# Fitting an antibody to a helical patch on a PII-like protein

How can an antibody cover exposed hydrophobic side chains while satisfying the charges, histidines and backbone groups around them? That is the problem posed by a largely helical patch on a PII-like signaling protein from Burkholderiales. All structures and binding outcomes here are computed predictions, untested by experiment.

Target sequence: MSPVMNNTKWEELRLRMCGLGALSPQFRVRNLHSGYLSAWDGEWFHHFYGRHEEDEWVEISVTSAAQREAVLRVLRSVHVPGVTTGTGFKIFGYVPLGTHVGYL

Starting antibody Fv: VH: EVQLVQSGAEVKKPGESLKISCKGSGYTFTSYAMGWVRQMPGKGLEWMGYIYPKRSDTRYSEKFKVQVTISADKSISTAYLQWSSLKASDTAMYYCARIGPSTERRGAMEVWGQGTLVTVSS VL: DIVMTQTPLSLSVTPGQPASISCRSSQSLLPDIAFLFRHWYLQKPGQSPQLLIYEASNRFSGVPDRFSGSGSGTDFTLKISRVEAEDVGVYYCMQAIQIPFTFGQGTKVEIK

Co-folded model of the target and the binder:
């Protein structure tokens, strides 16, 4: 697996999601080694703090057009590697070797 | 109404252990982080660390990391600050404070306990 | 650690006159959103600290409108348009953008 994010970008993402206030989205995290998938969580400030070396990907859920636009603006400003999903976005911490990833 | 009620004043000797408490009421205890702040006599405020009780996530200021233990008992909505071996330099007022979540007032200490005075002397 | 520097450290004010307290951080992490993580507290004599201003400029519940906050990046200001006797105490600024959270040294406000 090849890293495509760093702690500086993860920290900027965390703080900018806090900046969205009431439009801040739910997130969940896939562990790189165990494959554990966290429950959905809205607590970017307290729960998304620290090291992200084991975060394979982070999924974001959005429920309105206003929220989607606000979240997408943040993702673009941080320049994260990821994709749009049916209910939101997925941000890659790691990808298989030789994989090319798009940026949102 | 949200209230934080701390345990009473303590007079201890160096080397003794101590565990002080902060009981929250009027809100969902597990939904907010609880911080601890030290104020030495005649001095300003120092942030010591916090616990988020839902997951028992703790964060410490490096200065206090090996000096104290922060914990919580969710079943009684209570956070704790604990020393295994007190020093005279631990003499201070200790406050608990509820910390604002990600969606509003991020990191602000919104509601404070009344303080617990800890005096450590021989 | 981010160092928060308050000026002045002590302020003696004639009742009804304005007061202004400056707070400067040693670093400017994400200067465009830094204001979201800047808060002010008042500790009245013999009391616990109380939240006064959150996110640089928002008055907390019950705080009179004579208190206002402003600033961005590294430089933040708390103003009291007309100081009253109940405003005496020590004012602290705080940053919460980075652990450990840190307070300024405090500004003691007294009535002349």
């Amino acid at each position: 697996m090849s890293p495509v994010m760093n702690n500086t970008k993860w920290e900027e993402l965390r703080l900018r999601m806090c900046g969205l206030g009431a439009l801040s989205p739910q997130f969940r995290v896939r562990n790189l080694h165990s494959g554990y998938l966290s429950a959905w969580d809205g607590e970017w400030f307290h729960h998304f703090y620290g090291r992200h070396e084991e975060d394979e990907w982070v999924e974001i859920s959005v429920t309105s057009a206003a929220q989607r636009e606000a979240v997408l603006r943040v993702l673009r400003s941080v320049h994260v590697p990821g994709v749009t999903t049916g209910t939101g976005f997925k941000i890659f911490g790691y990808v298989p070797l030789g994989t090319h990833v798009g940026y949102l | 109404e949200v209230q934080l009620v701390q345990s009473g004043a303590e007079v201890k000797k160096p080397g003794e252990s101590l565990k002080i408490s902060c009981k929250g009421s009027g809100y969902t205890f597990t939904s907010y982080a609880m911080g601890w702040v030290r104020q030495m006599p005649g001095k300003g405020l120092e942030w010591m660390g916090y616990i988020y009780p839902k997951r028992s996530d703790t964060r410490y200021s490096e200065k206090f990391k090996v000096q104290v233990t922060i914990s919580a008992d969710k079943s009684i909505s209570t956070a704790y600050l604990q020393w295994s071996s007190l020093k005279a330099s631990d003499t201070a007022m200790y406050y608990c404070a509820r910390i604002g979540p990600s969606t509003e007032r991020r990191g602000a200490m919104e509601v404070w306990g009344q303080g617990t005075l800890v005096t450590v002397s021989s | 650690d981010i160092v928060m520097t308050q000026t002045p450290l002590s302020l003696s004010v004639t009742p009804g006159q304005p007061a202004s307290i400056s707070c400067r951080s040693s670093q400017s992490l994400l200067p465009d959103i830094a204001f979201l993580f800047r808060h002010w507290y008042l500790q009245k004599p013999g009391q616990s600290p109380q939240l006064l201003i959150y996110e640089a400029s928002n008055r907390f519940s019950g705080v009179p409108d004579r208190f206002s906050g402003s600033g961005s990046g590294t430089d933040f200001t708390l103003k009291i348009s007309r100081v009253e006797a109940e405003d005496v105490g020590v004012y602290y600024c705080m940053q919460a953008i980075q652990i450990p959270f840190t307070f300024g040294q405090g500004t003691k406000v007294e009535i002349k």

Numbering is sequential along each chain. H: and L: mark the antibody's heavy and light chains, and target residues have no prefix. Each variant is built on, and compared with, the best design so far, called the incumbent.

## Around His46 and Leu15

H:Ile99 in CDR-H3 rests against His46, while H:Thr103 grazes Gly21, Ala22 and Ser24. What follows from H:Ile99 to His with H:Thr103 to Ile? The variant is predicted to bind worse. It cannot be placed reliably on the target, so no contacts explain the result.

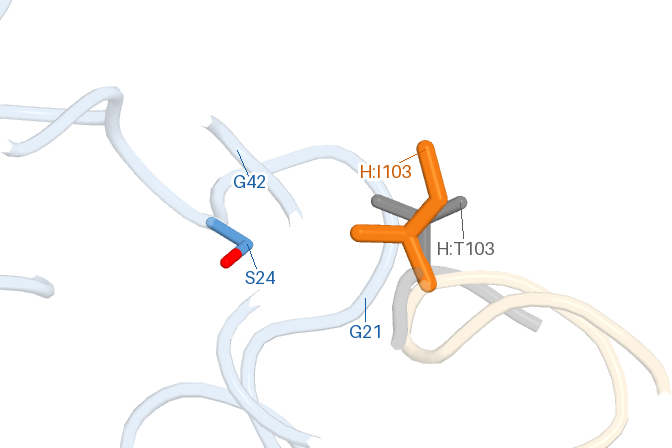
H:Thr103 to Ile near Gly21, Ser24 and Gly42, with the old side chain gray, the new one orange and target residues blue. Only one of the repeated predictions is pictured each time, with dashes for its possible hydrogen bonds; the discussion ignores those that don't recur across predictions.

What about H:Met34 to Ile and H:Glu110 to Asp, at positions with no lasting target contact? Predicted binding is essentially unchanged, and the starting design stays. Neither new residue engages the target, which probably explains the indifference.

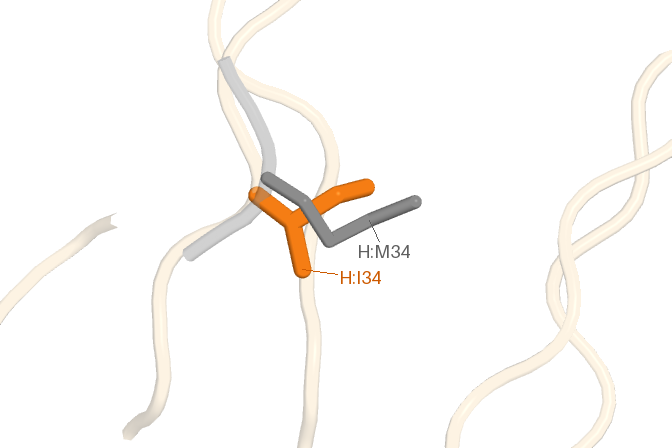
H:Met34 to Ile, with no target residue near enough to draw.

L:Ile33 in CDR-L1 lies against Leu15 and Arg16, whereas L:Gln98 in CDR-L3 has no regular partner. How does mutating both to Tyr fare? The modelled interface deteriorates sharply, leaving no trustworthy pose. A ring at L:33 may crowd the helix, but either mutation could be responsible.

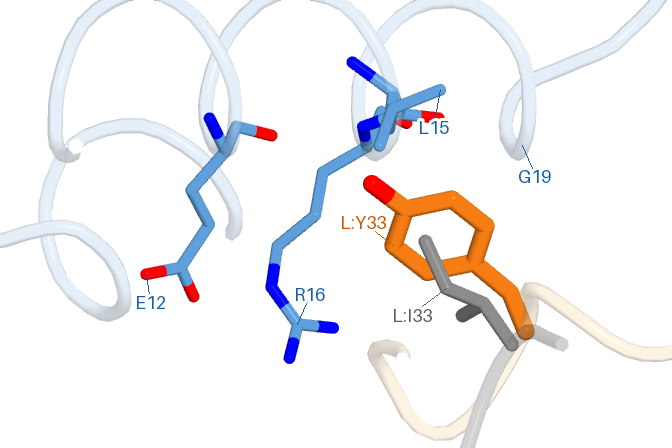
L:Ile33 to Tyr, overlaid on the earlier pose beside Glu12, Leu15, Arg16 and Gly19.

## The stretch from Glu43 to Tyr49

H:Tyr50 in CDR-H2 hydrogen-bonds to His46 and packs against it. H:Ser102 in CDR-H3 touches Cys18 and Phe45, and its backbone bonds to Glu43. What do H:Tyr50 to Asn and H:Ser102 to Thr bring? The variant is predicted to bind better and becomes the incumbent.

H:Thr102 keeps the backbone bond, adds hydrogen bonds to Glu43 and the backbones of Trp44 and Phe45, and leans on Trp44. H:Asn50 only brushes His46, while H:Asp57 gains a bond to His47. Threonine's methyl group may hold its hydroxyl facing these polar partners, though the two mutations share the credit.

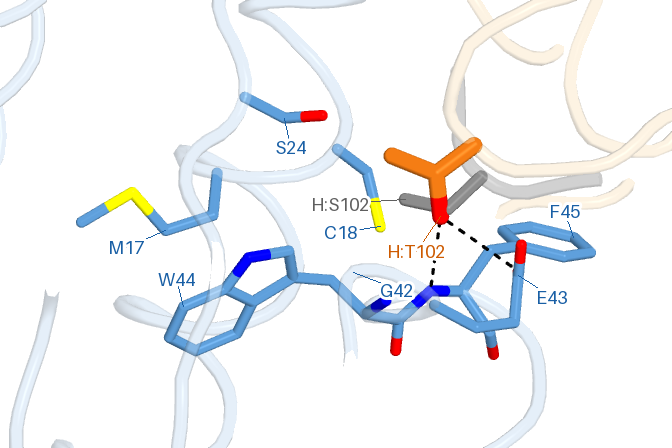
H:Ser102 to Thr among Cys18, Glu43, Trp44 and Phe45.

What if that hydrogen-bonded H:Thr102 returns to Ser, while H:Met109, away from the contact surface, becomes Leu? The variant is predicted to bind far worse. H:Ser102 merely touches Phe45 and H:Leu109 finds no partner, suggesting that a hydroxyl alone does not secure the network.

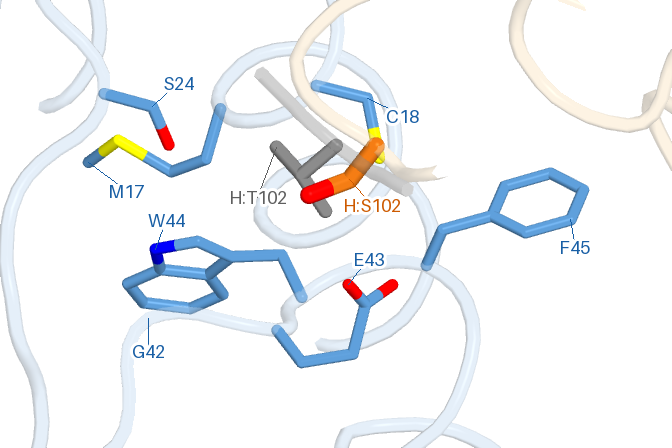
H:Thr102 to Ser beside Glu43, Trp44 and Phe45.

H:Lys54 makes no sustained contact, and L:Ile99 sits against Tyr49. How do H:Lys54 to Arg and L:Ile99 to Pro compare? The modelled interface improves, and both mutations are kept. H:Arg54 remains unengaged and L:Pro99 still meets Tyr49, as H:Arg59 now does again. The backbone of L:Ile97 gains a hydrogen bond to Arg14, and L:Gln98 bonds to Glu11. Proline restricts backbone rotation, so it may shape CDR-L3 to its neighbours' advantage.

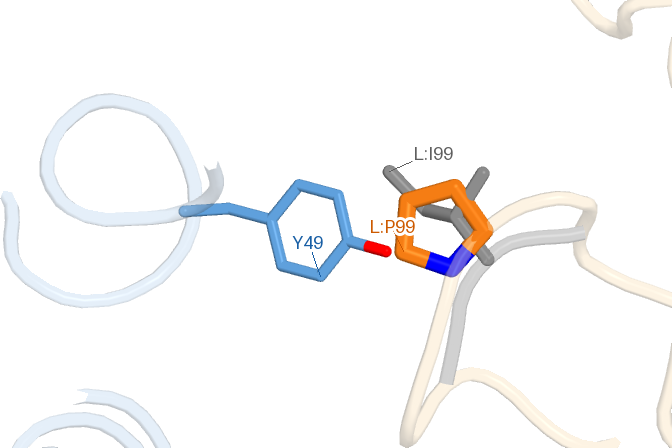
L:Ile99 to Pro next to Tyr49.

H:Tyr52 now leans on His47, and H:Ile99 on His46. What happens when both become Met? The variant is predicted to bind better and takes over as incumbent. H:Met52 settles against His46, H:Met99 only skims it, and H:Arg55 stops packing against His47. Flexible side chains may fit more easily here, but the contacts do not clearly explain the gain.

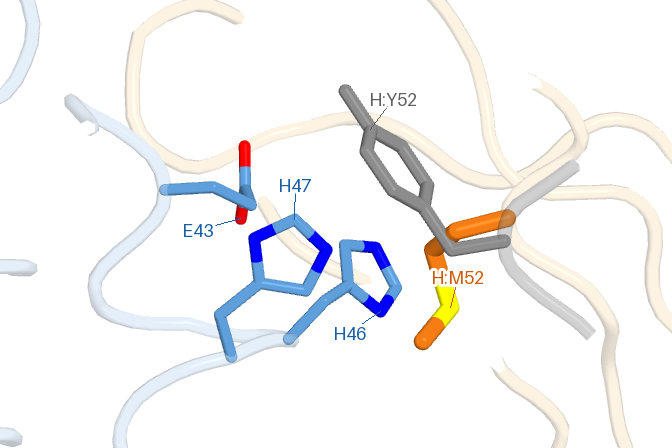
H:Tyr52 to Met near Glu43, His46 and His47.

## The CDR3 loops and their neighbours

The backbone of H:Gly100 hydrogen-bonds to His46. L:Gln98 bonds to Glu11 and nestles against it and Tyr49. What does Arg do at both positions? The modelled interface deteriorates greatly. L:Arg98 forms a salt bridge with Glu11 but gives up the packing, and H:Arg100 hardly reaches His46. The charge pair apparently cannot repay those losses.

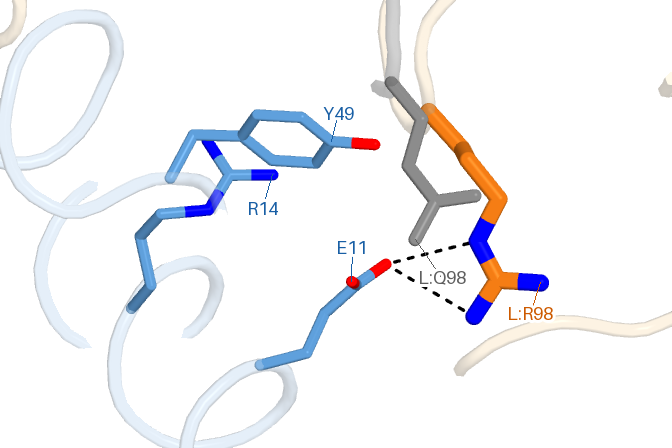
L:Gln98 to Arg with Glu11, Arg14 and Tyr49.

H:Arg59 bonds to the backbones of His46 and Tyr49 and lies along Tyr49. How does H:Arg59 to Lys fare alongside H:Gly100 to Ala, also at His46? The variant is predicted to bind worse. H:Ala100 keeps its backbone bond, but H:Lys59 only grazes the former partners. Lysine probably cannot bridge them as arginine's broad guanidinium group does.

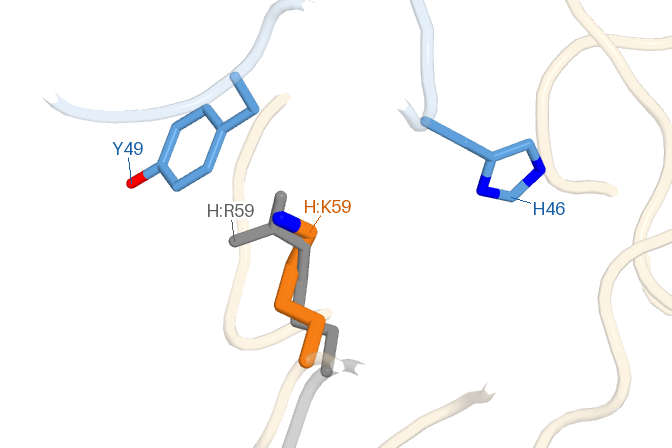
H:Arg59 to Lys beside His46 and Tyr49.

L:Leu36 covers Gly19, while L:Gln98 meets Glu11 and Tyr49. What if each becomes Tyr? Predicted binding is much worse. L:Tyr36 still covers Gly19, and L:Tyr98 presses on Glu11 and Leu15. Losing glutamine's hydrogen bond and Tyr49 contact may contribute.

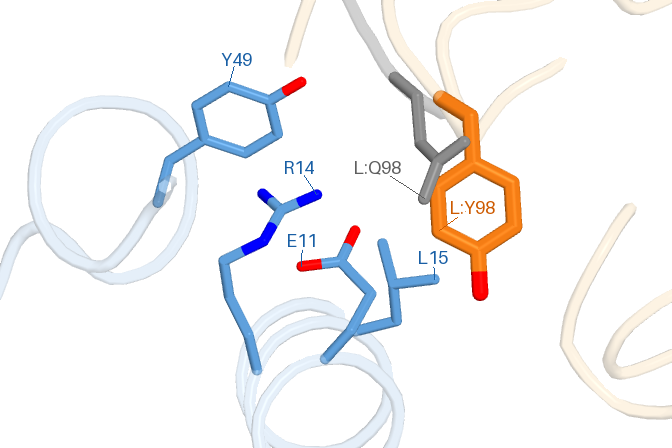
L:Gln98 to Tyr among Glu11, Arg14, Leu15 and Tyr49.

H:Thr102 engages Glu43 through Phe45, and L:Pro99 touches Tyr49. What comes of the reversions H:Thr102 to Ser and L:Pro99 to Ile? The modelled interface deteriorates markedly, and the pose shifts. H:Ser102 contacts Glu43 without hydrogen bonds. L:Ile99 retains Tyr49, but L:Ile97 loses its bond to Arg14. Both changes fit the idea that threonine and proline organize their surroundings.

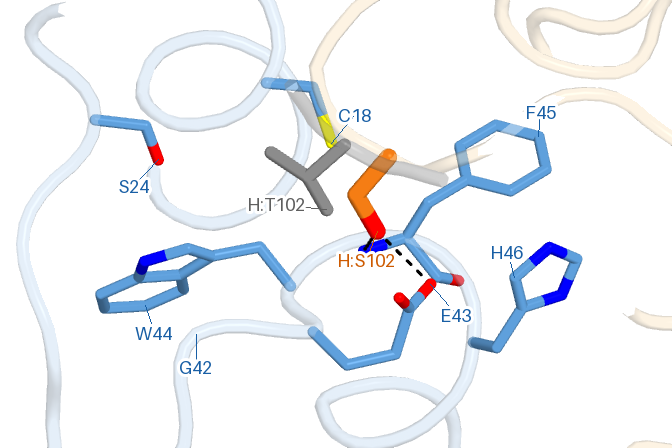
H:Thr102 to Ser near Glu43, Trp44, Phe45 and His46.

Suppose the residue against His46 and the one bonded to Glu43 trade identities, as H:Met52 to Thr and H:Thr102 to Met? The variant is predicted to bind far worse. H:Thr52 touches His46 and His47, but H:Arg55 and H:Asp57 lose their bonds to His47. H:Met102 spreads over Cys18, Ser24, Glu43 and Phe45, and that packing seems a poor substitute for hydrogen bonds.

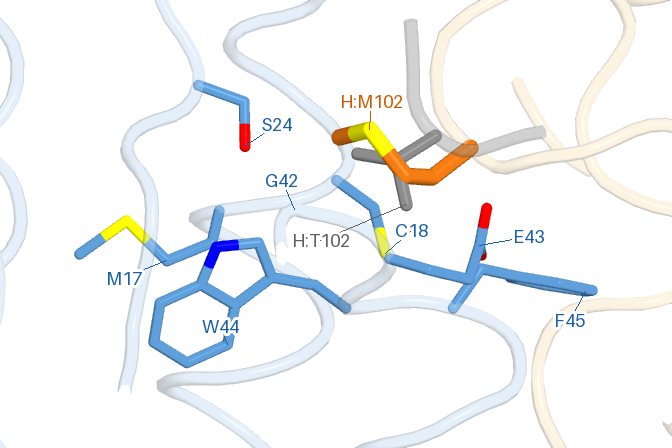
H:Thr102 to Met among Cys18, Ser24, Glu43 and Phe45.

## From the Leu15 helix across to His47

H:Gly100 bonds to His46, and L:Ile33 rests on Leu15 and Arg16. What does Pro do at both? The modelled interface deteriorates severely. The antibody sits differently, with H:Pro100 disengaged and L:Pro33 against Ala39. Proline's rigid ring and missing amide hydrogen may disrupt either loop.

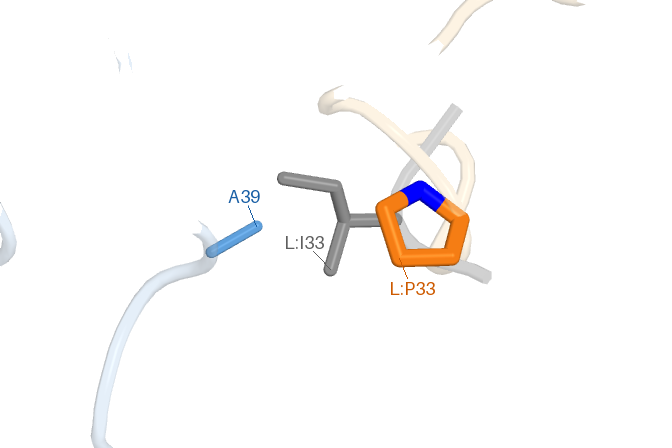
L:Ile33 to Pro near Ala39, with the earlier binder overlaid on the variant's pose.

H:Arg106 bonds to the Cys18 backbone and lies against Cys18 and Phe45. How does H:Arg106 to Val fare with L:Leu36 to Tyr, over Gly19? The variant is predicted to bind worse. H:Val106 preserves the packing without the bond, while L:Tyr36 adds a bond to the Gly19 backbone. That gain may be outweighed by losses that include the bond from H:Arg55 to His47.

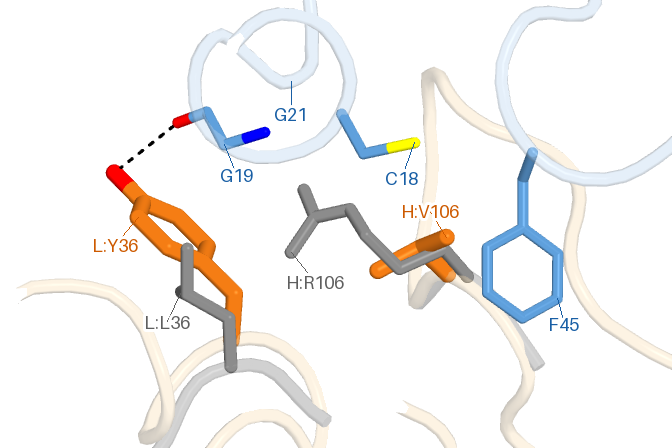
H:Arg106 to Val and L:Leu36 to Tyr around Cys18, Gly19, Gly21 and Phe45.

What about H:Gly100 to Tyr at His46, with L:Gln98 to His at Glu11 and Tyr49? Predicted binding is far worse, although both new residues preserve the old contacts. Elsewhere, some contacts form, but H:Arg106 and L:Ala96 leave Phe45 and H:Thr103 leaves Gly21. Bulk replacing glycine might distort CDR-H3, though the contacts leave the cause uncertain.

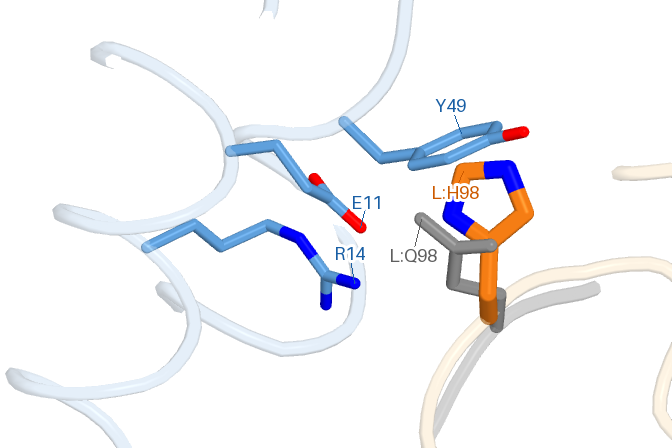
L:Gln98 to His beside Glu11, Arg14 and Tyr49.

H:Ala33 touches His46, and L:Phe37 spans Leu15, Cys18 and Phe45. What results from H:Ala33 to Leu with L:Phe37 to Val? The modelled interface deteriorates steeply, and no dependable pose emerges. Leucine may crowd His46, valine may leave a hydrophobic gap, or both.

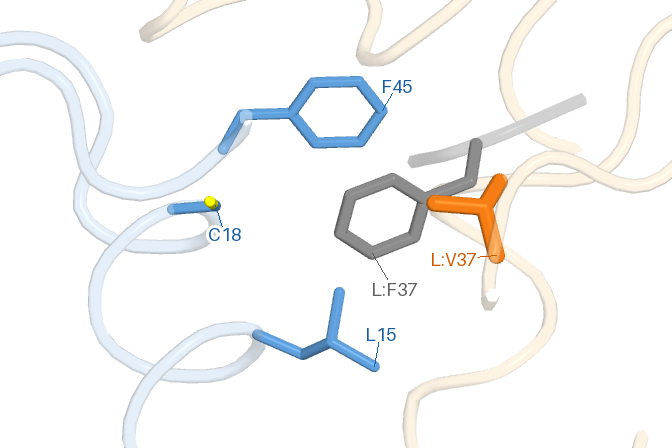
L:Phe37 to Val with Leu15, Cys18 and Phe45.

H:Met52 lies on His46, and H:Gly107 just brushes Phe45. How do H:Met52 to Tyr and H:Gly107 to Trp fare? The variant is predicted to bind much worse and has no reliable placement. Earlier incumbents accommodate H:Tyr52, so the bulky tryptophan is the likelier cause.

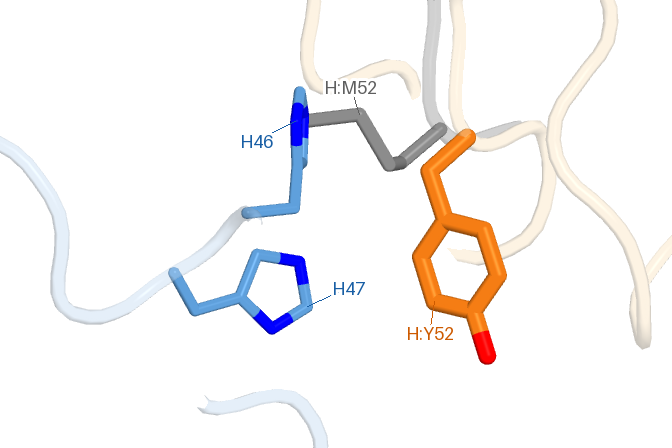
H:Met52 to Tyr beside His46 and His47.

And if H:Met52 to Tyr, at His46, is paired with L:Gln98 to Lys, at Glu11 and Tyr49? The modelled interface deteriorates. H:Tyr52 contacts both His46 and His47, whereas L:Lys98 holds no partner. The loss of glutamine's contacts is a plausible reason, and a nearby opposite charge evidently does not guarantee a salt bridge.

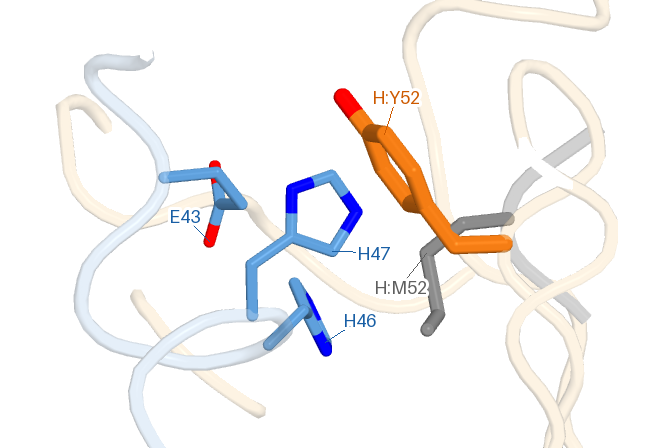
H:Met52 to Tyr near Glu43, His46 and His47.

## The whole interface

The best design carries H:Tyr50 to Asn, H:Tyr52 to Met, H:Lys54 to Arg, H:Ile99 to Met, H:Ser102 to Thr and L:Ile99 to Pro. It is predicted to bind far better than the start, with a confidently modelled interface.

Its sequence: VH: EVQLVQSGAEVKKPGESLKISCKGSGYTFTSYAMGWVRQMPGKGLEWMGNIMPRRSDTRYSEKFKVQVTISADKSISTAYLQWSSLKASDTAMYYCARMGPTTERRGAMEVWGQGTLVTVSS VL: DIVMTQTPLSLSVTPGQPASISCRSSQSLLPDIAFLFRHWYLQKPGQSPQLLIYEASNRFSGVPDRFSGSGSGTDFTLKISRVEAEDVGVYYCMQAIQPPFTFGQGTKVEIK

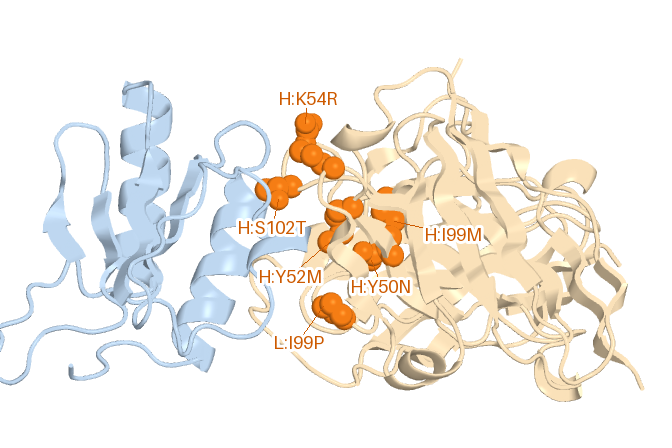
The final complex, with the target pale blue, the binder pale orange and side chains that differ from the start as orange spheres.

The predictions favor hydrophobic cover over Leu15, Cys18 and Phe45, supplied by L:Phe37 with L:Leu30, L:Ile33 and L:Phe101. They also favor methionine at H:52 against His46 and proline at L:99 against Tyr49.

Around that cover, they favor well-placed polar groups: threonine at H:102 for Glu43 through Phe45, glutamine at L:98 for Glu11, and arginines at H:59 and H:106 for exposed backbone. Salt bridges join H:Arg55 to Asp41 and L:Asp32 to Arg16.

Because the mutations come in pairs, each preference is an inference. With that caution, the predictions argue against replacing H:Gly100, enlarging H:Gly107 or H:Ala33, shrinking L:Phe37, putting a ring at L:33, or trading established hydrogen bonds for extra bulk or charge.